# Mutations in a minibinder against a DUF2489 domain-containing protein

The target was a DUF2489 domain-containing protein from Hymenobacter.

Target sequence: MAKNPPKAVGLLQQFLSIARSILTNQVDLPSGILRLDATLYWLAQHDIKPLTDDEWELVEAYHAQIINFPLGEERLAWEPSALQKVSEELEQLNNLYRPQLLTLLNRVVNEQVL

Starting minibinder sequence: SDKERLAALEELRKEKMKLYPQAAKVILKKAGVEEGSEEGEKLEDKIFKLRVEAMETEDEIAALS

The two are predicted to dock like this:
Amino acid sequence: MAKNPPKAVGLLQQFLSIARSILTNQVDLPSGILRLDATLYWLAQHDIKPLTDDEWELVEAYHAQIINFPLGEERLAWEPSALQKVSEELEQLNNLYRPQLLTLLNRVVNEQVL
Amino acid sequence: SDKERLAALEELRKEKMKLYPQAAKVILKKAGVEEGSEEGEKLEDKIFKLRVEAMETEDEIAALS
């Protein structure tokens, strides 16, 4: 009876699951936004935009700032002293962006946009 | 079979362990390249591609686990 969801529906479910994981601290903010951004890219291919233009710009601005940092398990490949310096910079970025990013994630999860 | 599933999991874990150091190396290489250059954009695309591949590998591991 149940069929595989259409690709677009599965992507939206994935997007919401990632958003909830960030909000509940099951995944760190940079790693979660990387996965969320990849999912947003694919959702755009289906002409689905769960974020407003301003919210999307915020996600892209954060992504552009963090792409140059080793994230998650990538960190294991870096020298400890170099990693310490960039980790301090990343934490400052996270403190700057976290309130706005959590606000948009809460809106999306609570409104279950498209 | 369980034997085939376990072998697939081991291969996927090996693949995952290779992707993170590769992405880390590309990040370091990009740090030495001029911002906004064509080479910088190619390296950024490579970082993104490696991260997507790692995400897909993690998803396959979860599905088989």

All structures and outcomes reported here were computed predictions, not experimental measurements.

## Design 1: p.Lys16Phe/p.Phe48Trp

Binder Lys16, in helix 1, grazed target Glu73, while Phe48, in helix 2, had no steady contact. The variant ranked about level with the starting design for predicted binding, and the start remained the current lead. Phe16 packed against target Glu73, Trp48 against Ala38 and His63, and binder Tyr20 reached target Leu76. The larger rings apparently fitted, but their added contacts brought no net gain.

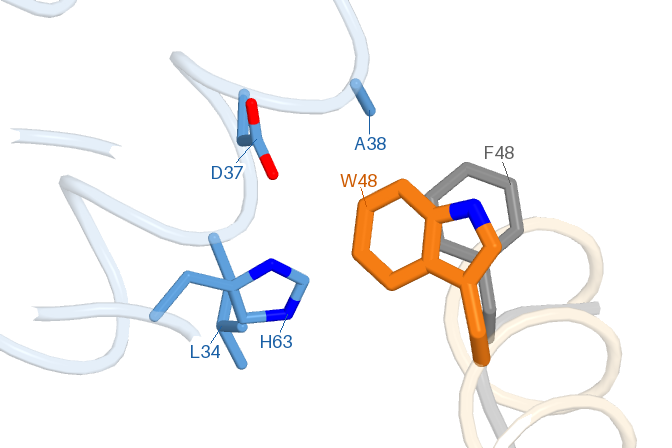
p.Phe48Trp near target Leu34, Asp37, Ala38 and His63, with the old side chain gray, the new one orange and target residues blue. These views use one predicted model apiece and draw its polar contacts as dashes; some don't hold up in repeat predictions, and the text doesn't count them.

## Design 2: p.Ala23Glu/p.Ala24Leu

Both binder alanines, in helix 1, rested against target Glu74. With these mutations, the modelled hold on the target loosened greatly. No reliable binding arrangement emerged. Glu23 may have been repelled by the like-charged target glutamate, or Leu24 may have lacked room.

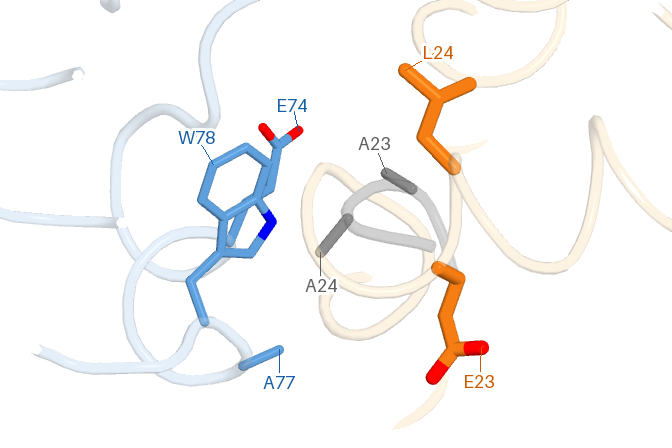
p.Ala23Glu/p.Ala24Leu overlaid on the earlier pose, with target Glu74, Ala77 and Trp78.

## Design 3: p.Ile27Trp/p.Leu28Tyr

In helix 1, binder Ile27 packed against target loop residues Asn68, Phe69 and Trp78, and Leu28 against Trp78. The predicted interface was worse than the current lead's. The variant could not be placed with confidence, perhaps because two bulky rings crowded a surface that suited smaller aliphatic side chains.

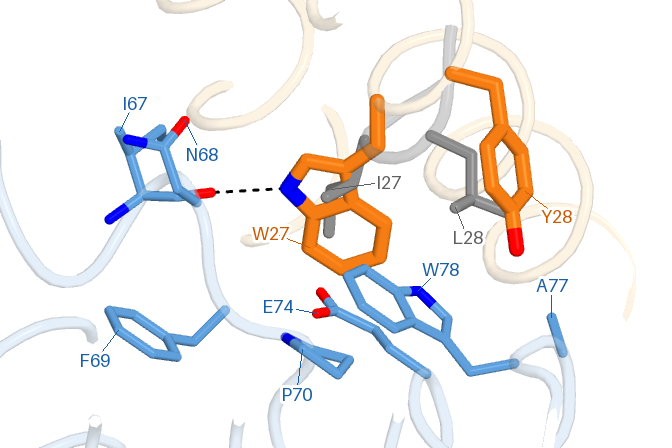
p.Ile27Trp/p.Leu28Tyr near target Asn68, Phe69, Pro70 and Trp78.

## Design 4: p.Ile27Lys/p.Glu58Gln

Binder Ile27 lay against the target's loop residues, and Glu58, in helix 2, formed a salt bridge with target Arg35. These mutations were expected to weaken the complex severely. The binding mode was uncertain. Placing a charge beside target Phe69 and Trp78 and neutralizing a partner of Arg35 were both plausible costs.

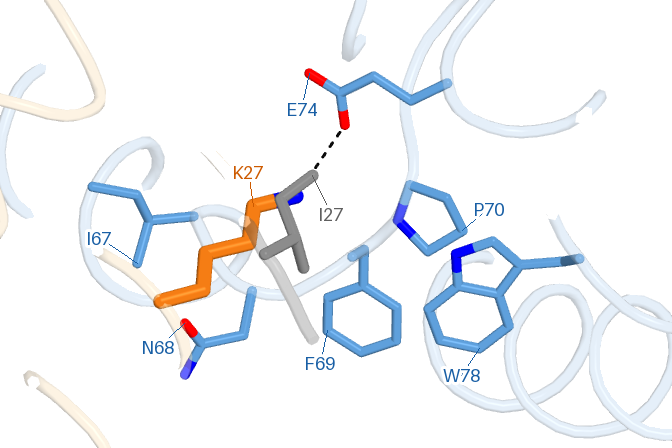
p.Ile27Lys near target Asn68, Phe69, Glu74 and Trp78.

## Design 5: p.Leu28Phe/p.Lys30Thr

Binder Leu28 touched target Trp78, and Lys30, also in helix 1, hydrogen-bonded to target Asn68. Against the current lead, the variant ranked far lower for predicted binding. Its position was unresolved. A ring at 28 may again have fitted poorly, or the short Thr30 may have offered Asn68 too little contact.

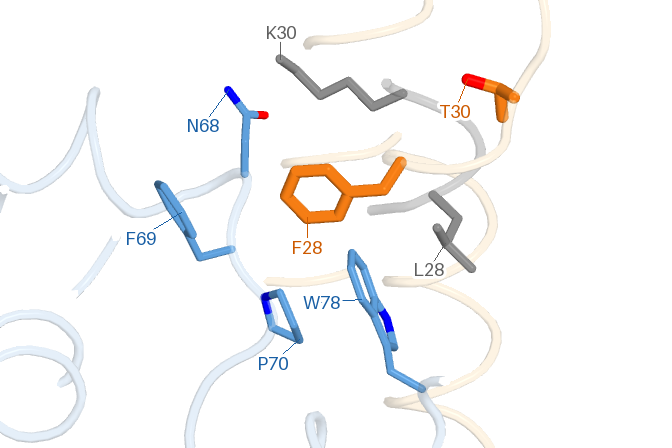
p.Leu28Phe/p.Lys30Thr overlaid on the earlier pose, with target Asn68, Phe69, Pro70 and Trp78.

## Design 6: p.Lys30Ile/p.Ala54Ser

Binder Lys30 supplied the hydrogen bond to target Asn68, whereas Ala54, in helix 2, had no consistent contact. The modelled hold tightened, and this design became the current lead. Ile30 packed against Asn68, while Ser54 still lacked a partner. Binder Tyr20 gained a hydrogen bond to target Glu73, and binder Ala24 left target Glu74. Nonpolar packing may have served better than a flexible lysine's hydrogen bond, although neither mutation was tested alone.

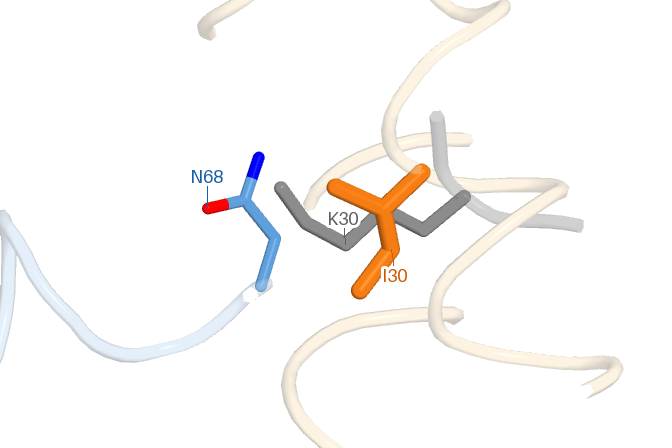
p.Lys30Ile beside target Asn68.

## Design 7: p.Ile47Val/p.Arg51Lys

In helix 2, binder Ile47 touched target Ile67. Binder Arg51 packed against target Leu34, Leu71 and Glu74, hydrogen-bonded to the backbone of Ile67 and Phe69, and formed a salt bridge with Glu74. The computed interface was far worse than the current lead's. No dependable pose was found. Valine may have been too short to cover Ile67, but its effect could not be separated from that of lysine, which preserved the charge.

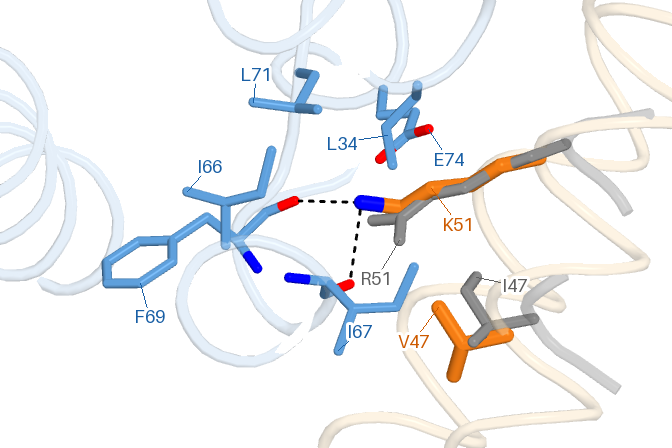
p.Ile47Val/p.Arg51Lys near target Leu34, Ile67, Phe69 and Glu74.

## Design 8: p.Lys16Arg/p.Val52Thr

In the current lead, binder Lys16 formed a salt bridge with target Glu73, while Val52, in helix 2, had no stable contact. The mutations were expected to weaken the complex greatly. The variant had no convincing placement, a result the contacts did not explain, since arginine retained the positive charge.

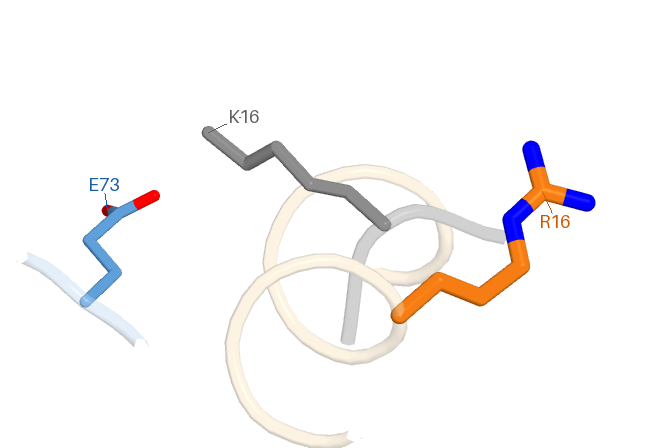
p.Lys16Arg overlaid on the earlier pose, with target Glu73.

## Design 9: p.Ala24Leu/p.Arg51Glu

Binder Ala24 only brushed target Ala77 and Trp78, whereas Arg51 bound target Glu74 and the nearby backbone. The variant ranked far below the current lead for predicted binding. Its docking was unreliable. Glu51 would face a like charge and could not donate hydrogen bonds to backbone carbonyls, though Leu24 may also have contributed.

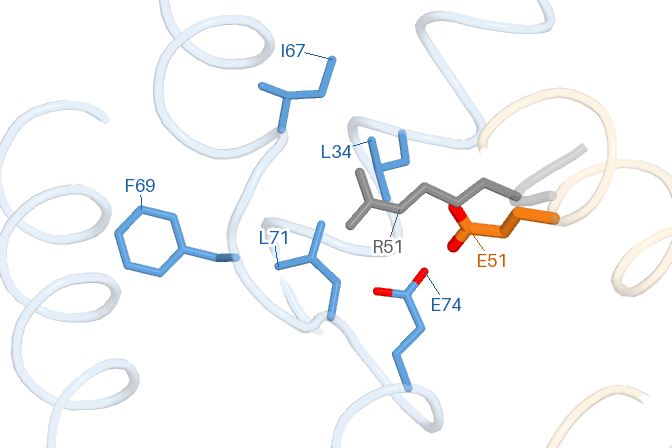
p.Arg51Glu overlaid on the earlier pose, with target Leu34, Ile67, Phe69, Leu71 and Glu74.

## Design 10: p.Lys16Ile/p.Ile47Glu

Binder Lys16 paired with target Glu73, and Ile47 covered target Ile67. With these mutations, the predicted hold loosened sharply. No trustworthy arrangement was obtained. A carboxylate probably suited the hydrophobic Ile67 poorly. Ile16 also removed a salt bridge, although design 1 had tolerated an uncharged residue there.

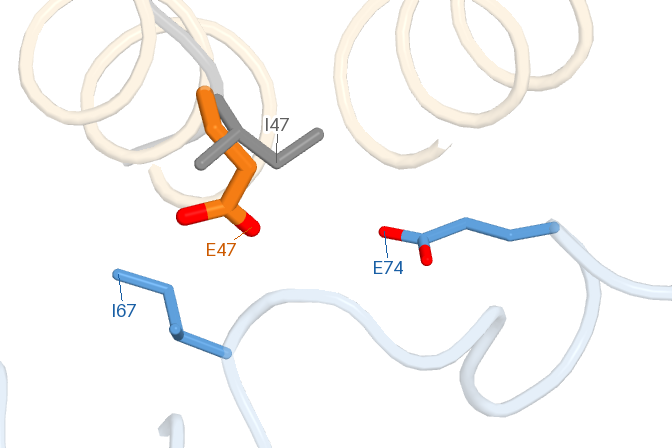
p.Ile47Glu overlaid on the earlier pose, with target Ile67 and Glu74.

## Design 11: p.Ala23Leu/p.Asp59Asn

Binder Ala23 touched target Glu74, and Asp59, in helix 2, formed a salt bridge with target Arg35. The predicted interface was about equal to that of the current lead, which was retained. Leu23 kept the Glu74 contact, while Asn59 had no lasting contact. Either the bridge mattered little or the larger leucine offset its loss.

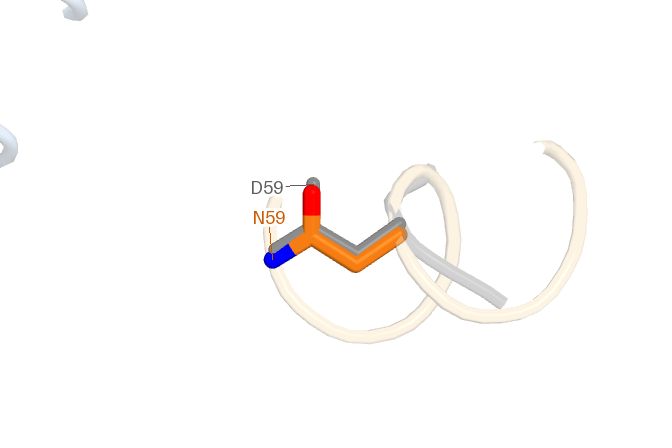
p.Asp59Asn, with the old binder overlaid on the new pose and no target residue close enough to draw.

## Design 12: p.Glu44Asp/p.Arg51Thr

Binder Glu44, in helix 2, packed against target Ile67, while Arg51 reached that residue's backbone and target Glu74. A much weaker complex was expected with these mutations. The pose was indeterminate. The short, neutral threonine probably could not replace arginine's polar bonds, and aspartate may have fallen short of Ile67.

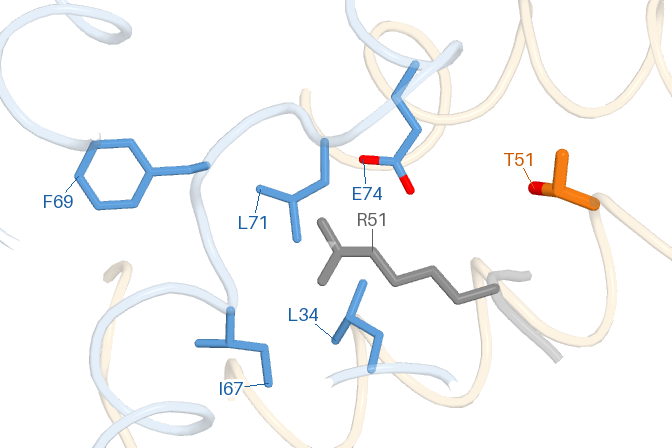
p.Arg51Thr overlaid on the earlier pose, with target Leu34, Ile67, Phe69, Leu71 and Glu74.

## Design 13: p.Tyr20Gln/p.Ile47Val

Binder Tyr20, in helix 1, packed against target Glu73 and Glu74 and hydrogen-bonded to Glu73. Binder Ile47 contacted target Ile67. Predicted binding ranked far below that of the current lead. No binding mode was well supported. Glutamine lacked the ring's broad packing surface, but Val47, shared with design 7, was also a possible cause.

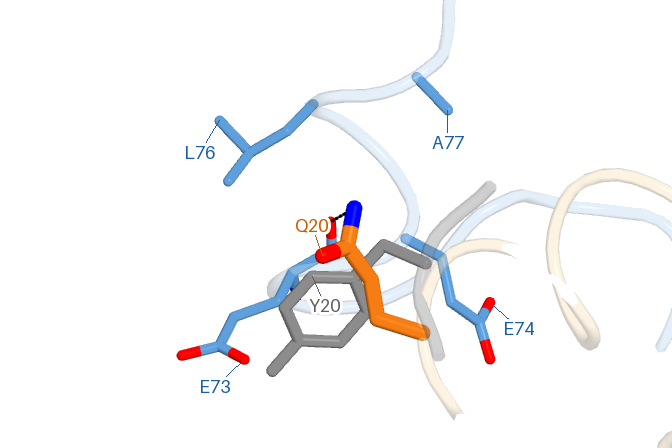
p.Tyr20Gln near target Glu73, Glu74, Leu76 and Ala77.

## Design 14: p.Ala23Ile/p.Ala63Glu

Binder Ala23 lay against target Glu74, and binder Ala63, near the end of helix 2, had no regular contact. The modelled hold tightened greatly, making this design the current lead. Ile23 packed against Glu74, while Glu63 found no partner. Binder Met17 reached target Leu76, and binder Ala24 replaced Leu28 against target Trp78. The branched isoleucine may have seated helix 1 better, though an indirect effect of Glu63 could not be excluded.

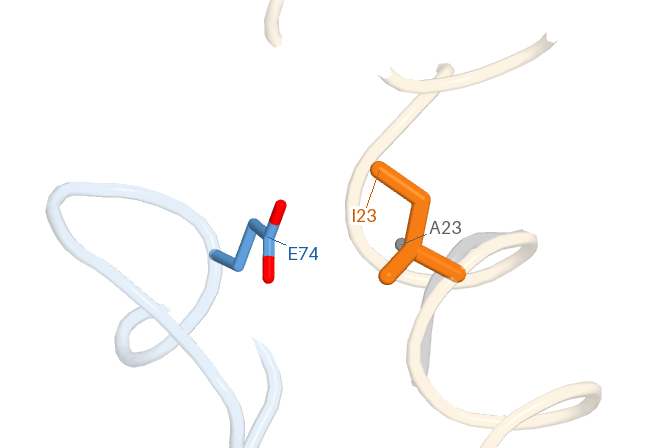
p.Ala23Ile beside target Glu74.

## Design 15: p.Pro21Leu/p.Arg51Lys

Binder Pro21, in helix 1, packed against target Ala77, and Arg51 retained its network around target Glu74. The computed interface was better than the current lead's, and this design took its place. Leu21 only skimmed Ala77. Lys51 kept the backbone hydrogen bonds and salt bridge, and packed against target Ile67 and Glu74 but not Leu34 or Leu71. Binder Phe48 gained target Leu34, Ala38 and His63, while binder Met55 lost Leu34.

Replacing proline may have regularized helix 1, or the slimmer lysine may have let Phe48 approach. Lysine's acceptability here cast more suspicion on Val47 in design 7, although the surrounding sequence differed.

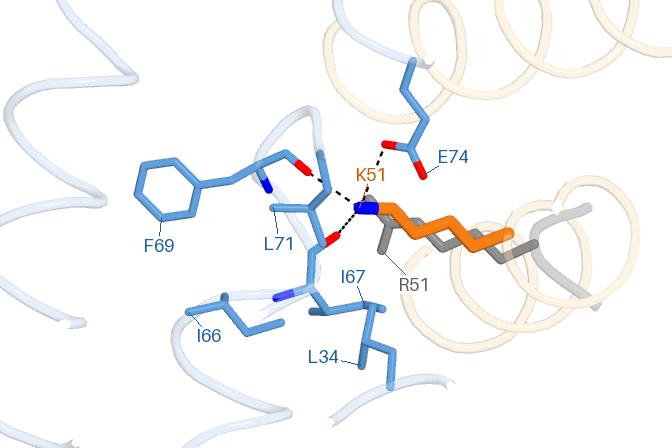
p.Arg51Lys near target Leu34, Ile67, Phe69 and Glu74.

## Design 16: p.Tyr20Arg/p.Lys51Glu

Binder Tyr20 contacted target Glu73 and Glu74, and Lys51 bound Glu74 and the backbone of target Ile67 and Phe69. The mutations were expected to weaken the complex severely. No credible placement emerged. As in design 9, charge reversal at 51 was a likely cause, possibly compounded by loss of the tyrosine ring.

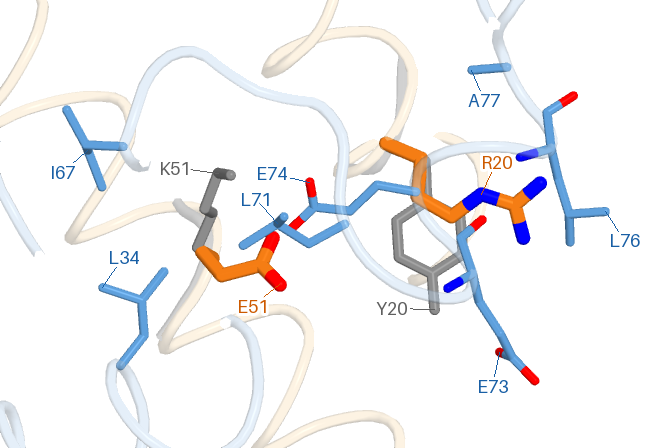
p.Tyr20Arg/p.Lys51Glu overlaid on the earlier pose, with target Ile67, Glu73, Glu74 and Leu76.

## Final design and target preferences

Design 15 was best overall, with a confidently modelled interface and far better predicted binding than the start. It carried p.Pro21Leu/p.Ala23Ile/p.Lys30Ile/p.Arg51Lys/p.Ala54Ser/p.Ala63Glu.

Final sequence: SDKERLAALEELRKEKMKLYLQIAKVILKIAGVEEGSEEGEKLEDKIFKLKVESMETEDEIAELS

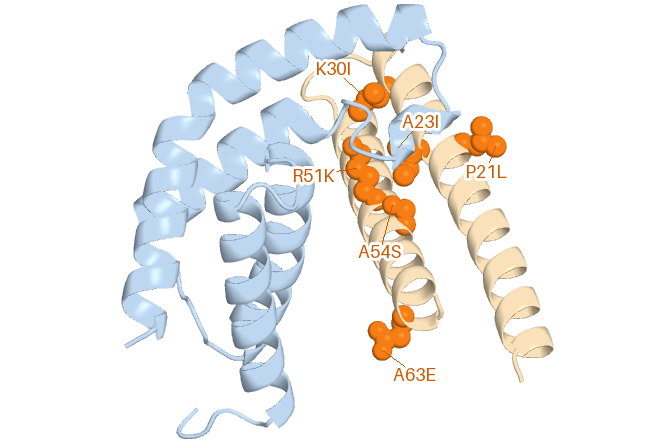
The final complex, with the target pale blue, the binder pale orange and side chains differing from the start as orange spheres.

The predictions favored a long, positive hydrogen-bond donor at binder position 51, reaching target Glu74 and the backbone of Ile67 and Phe69. Elsewhere in helix 2, they favored Ile47 and Glu44 against target Ile67, and an aromatic residue at 48 near target Leu34, Ala38 and His63. Binder Met55, Glu58 and Asp59 engaged target Arg35, although Glu58 also lay near the like-charged target Glu73 and Asp59 appeared replaceable.

In helix 1, the predictions favored Lys16 and Tyr20 facing target Glu73, and isoleucines at 23, 27 and 30 against target Glu74, Trp78 and Asn68, respectively. A small residue at 24 sat against Trp78.

Because mutations came in pairs, individual effects remained inferences. The predictions argued against acidic or short residues at binder positions 47 and 51, an acid at 23, leucine at 24, a charge at 27, rings at 27 or 28, and loss of the tyrosine at 20.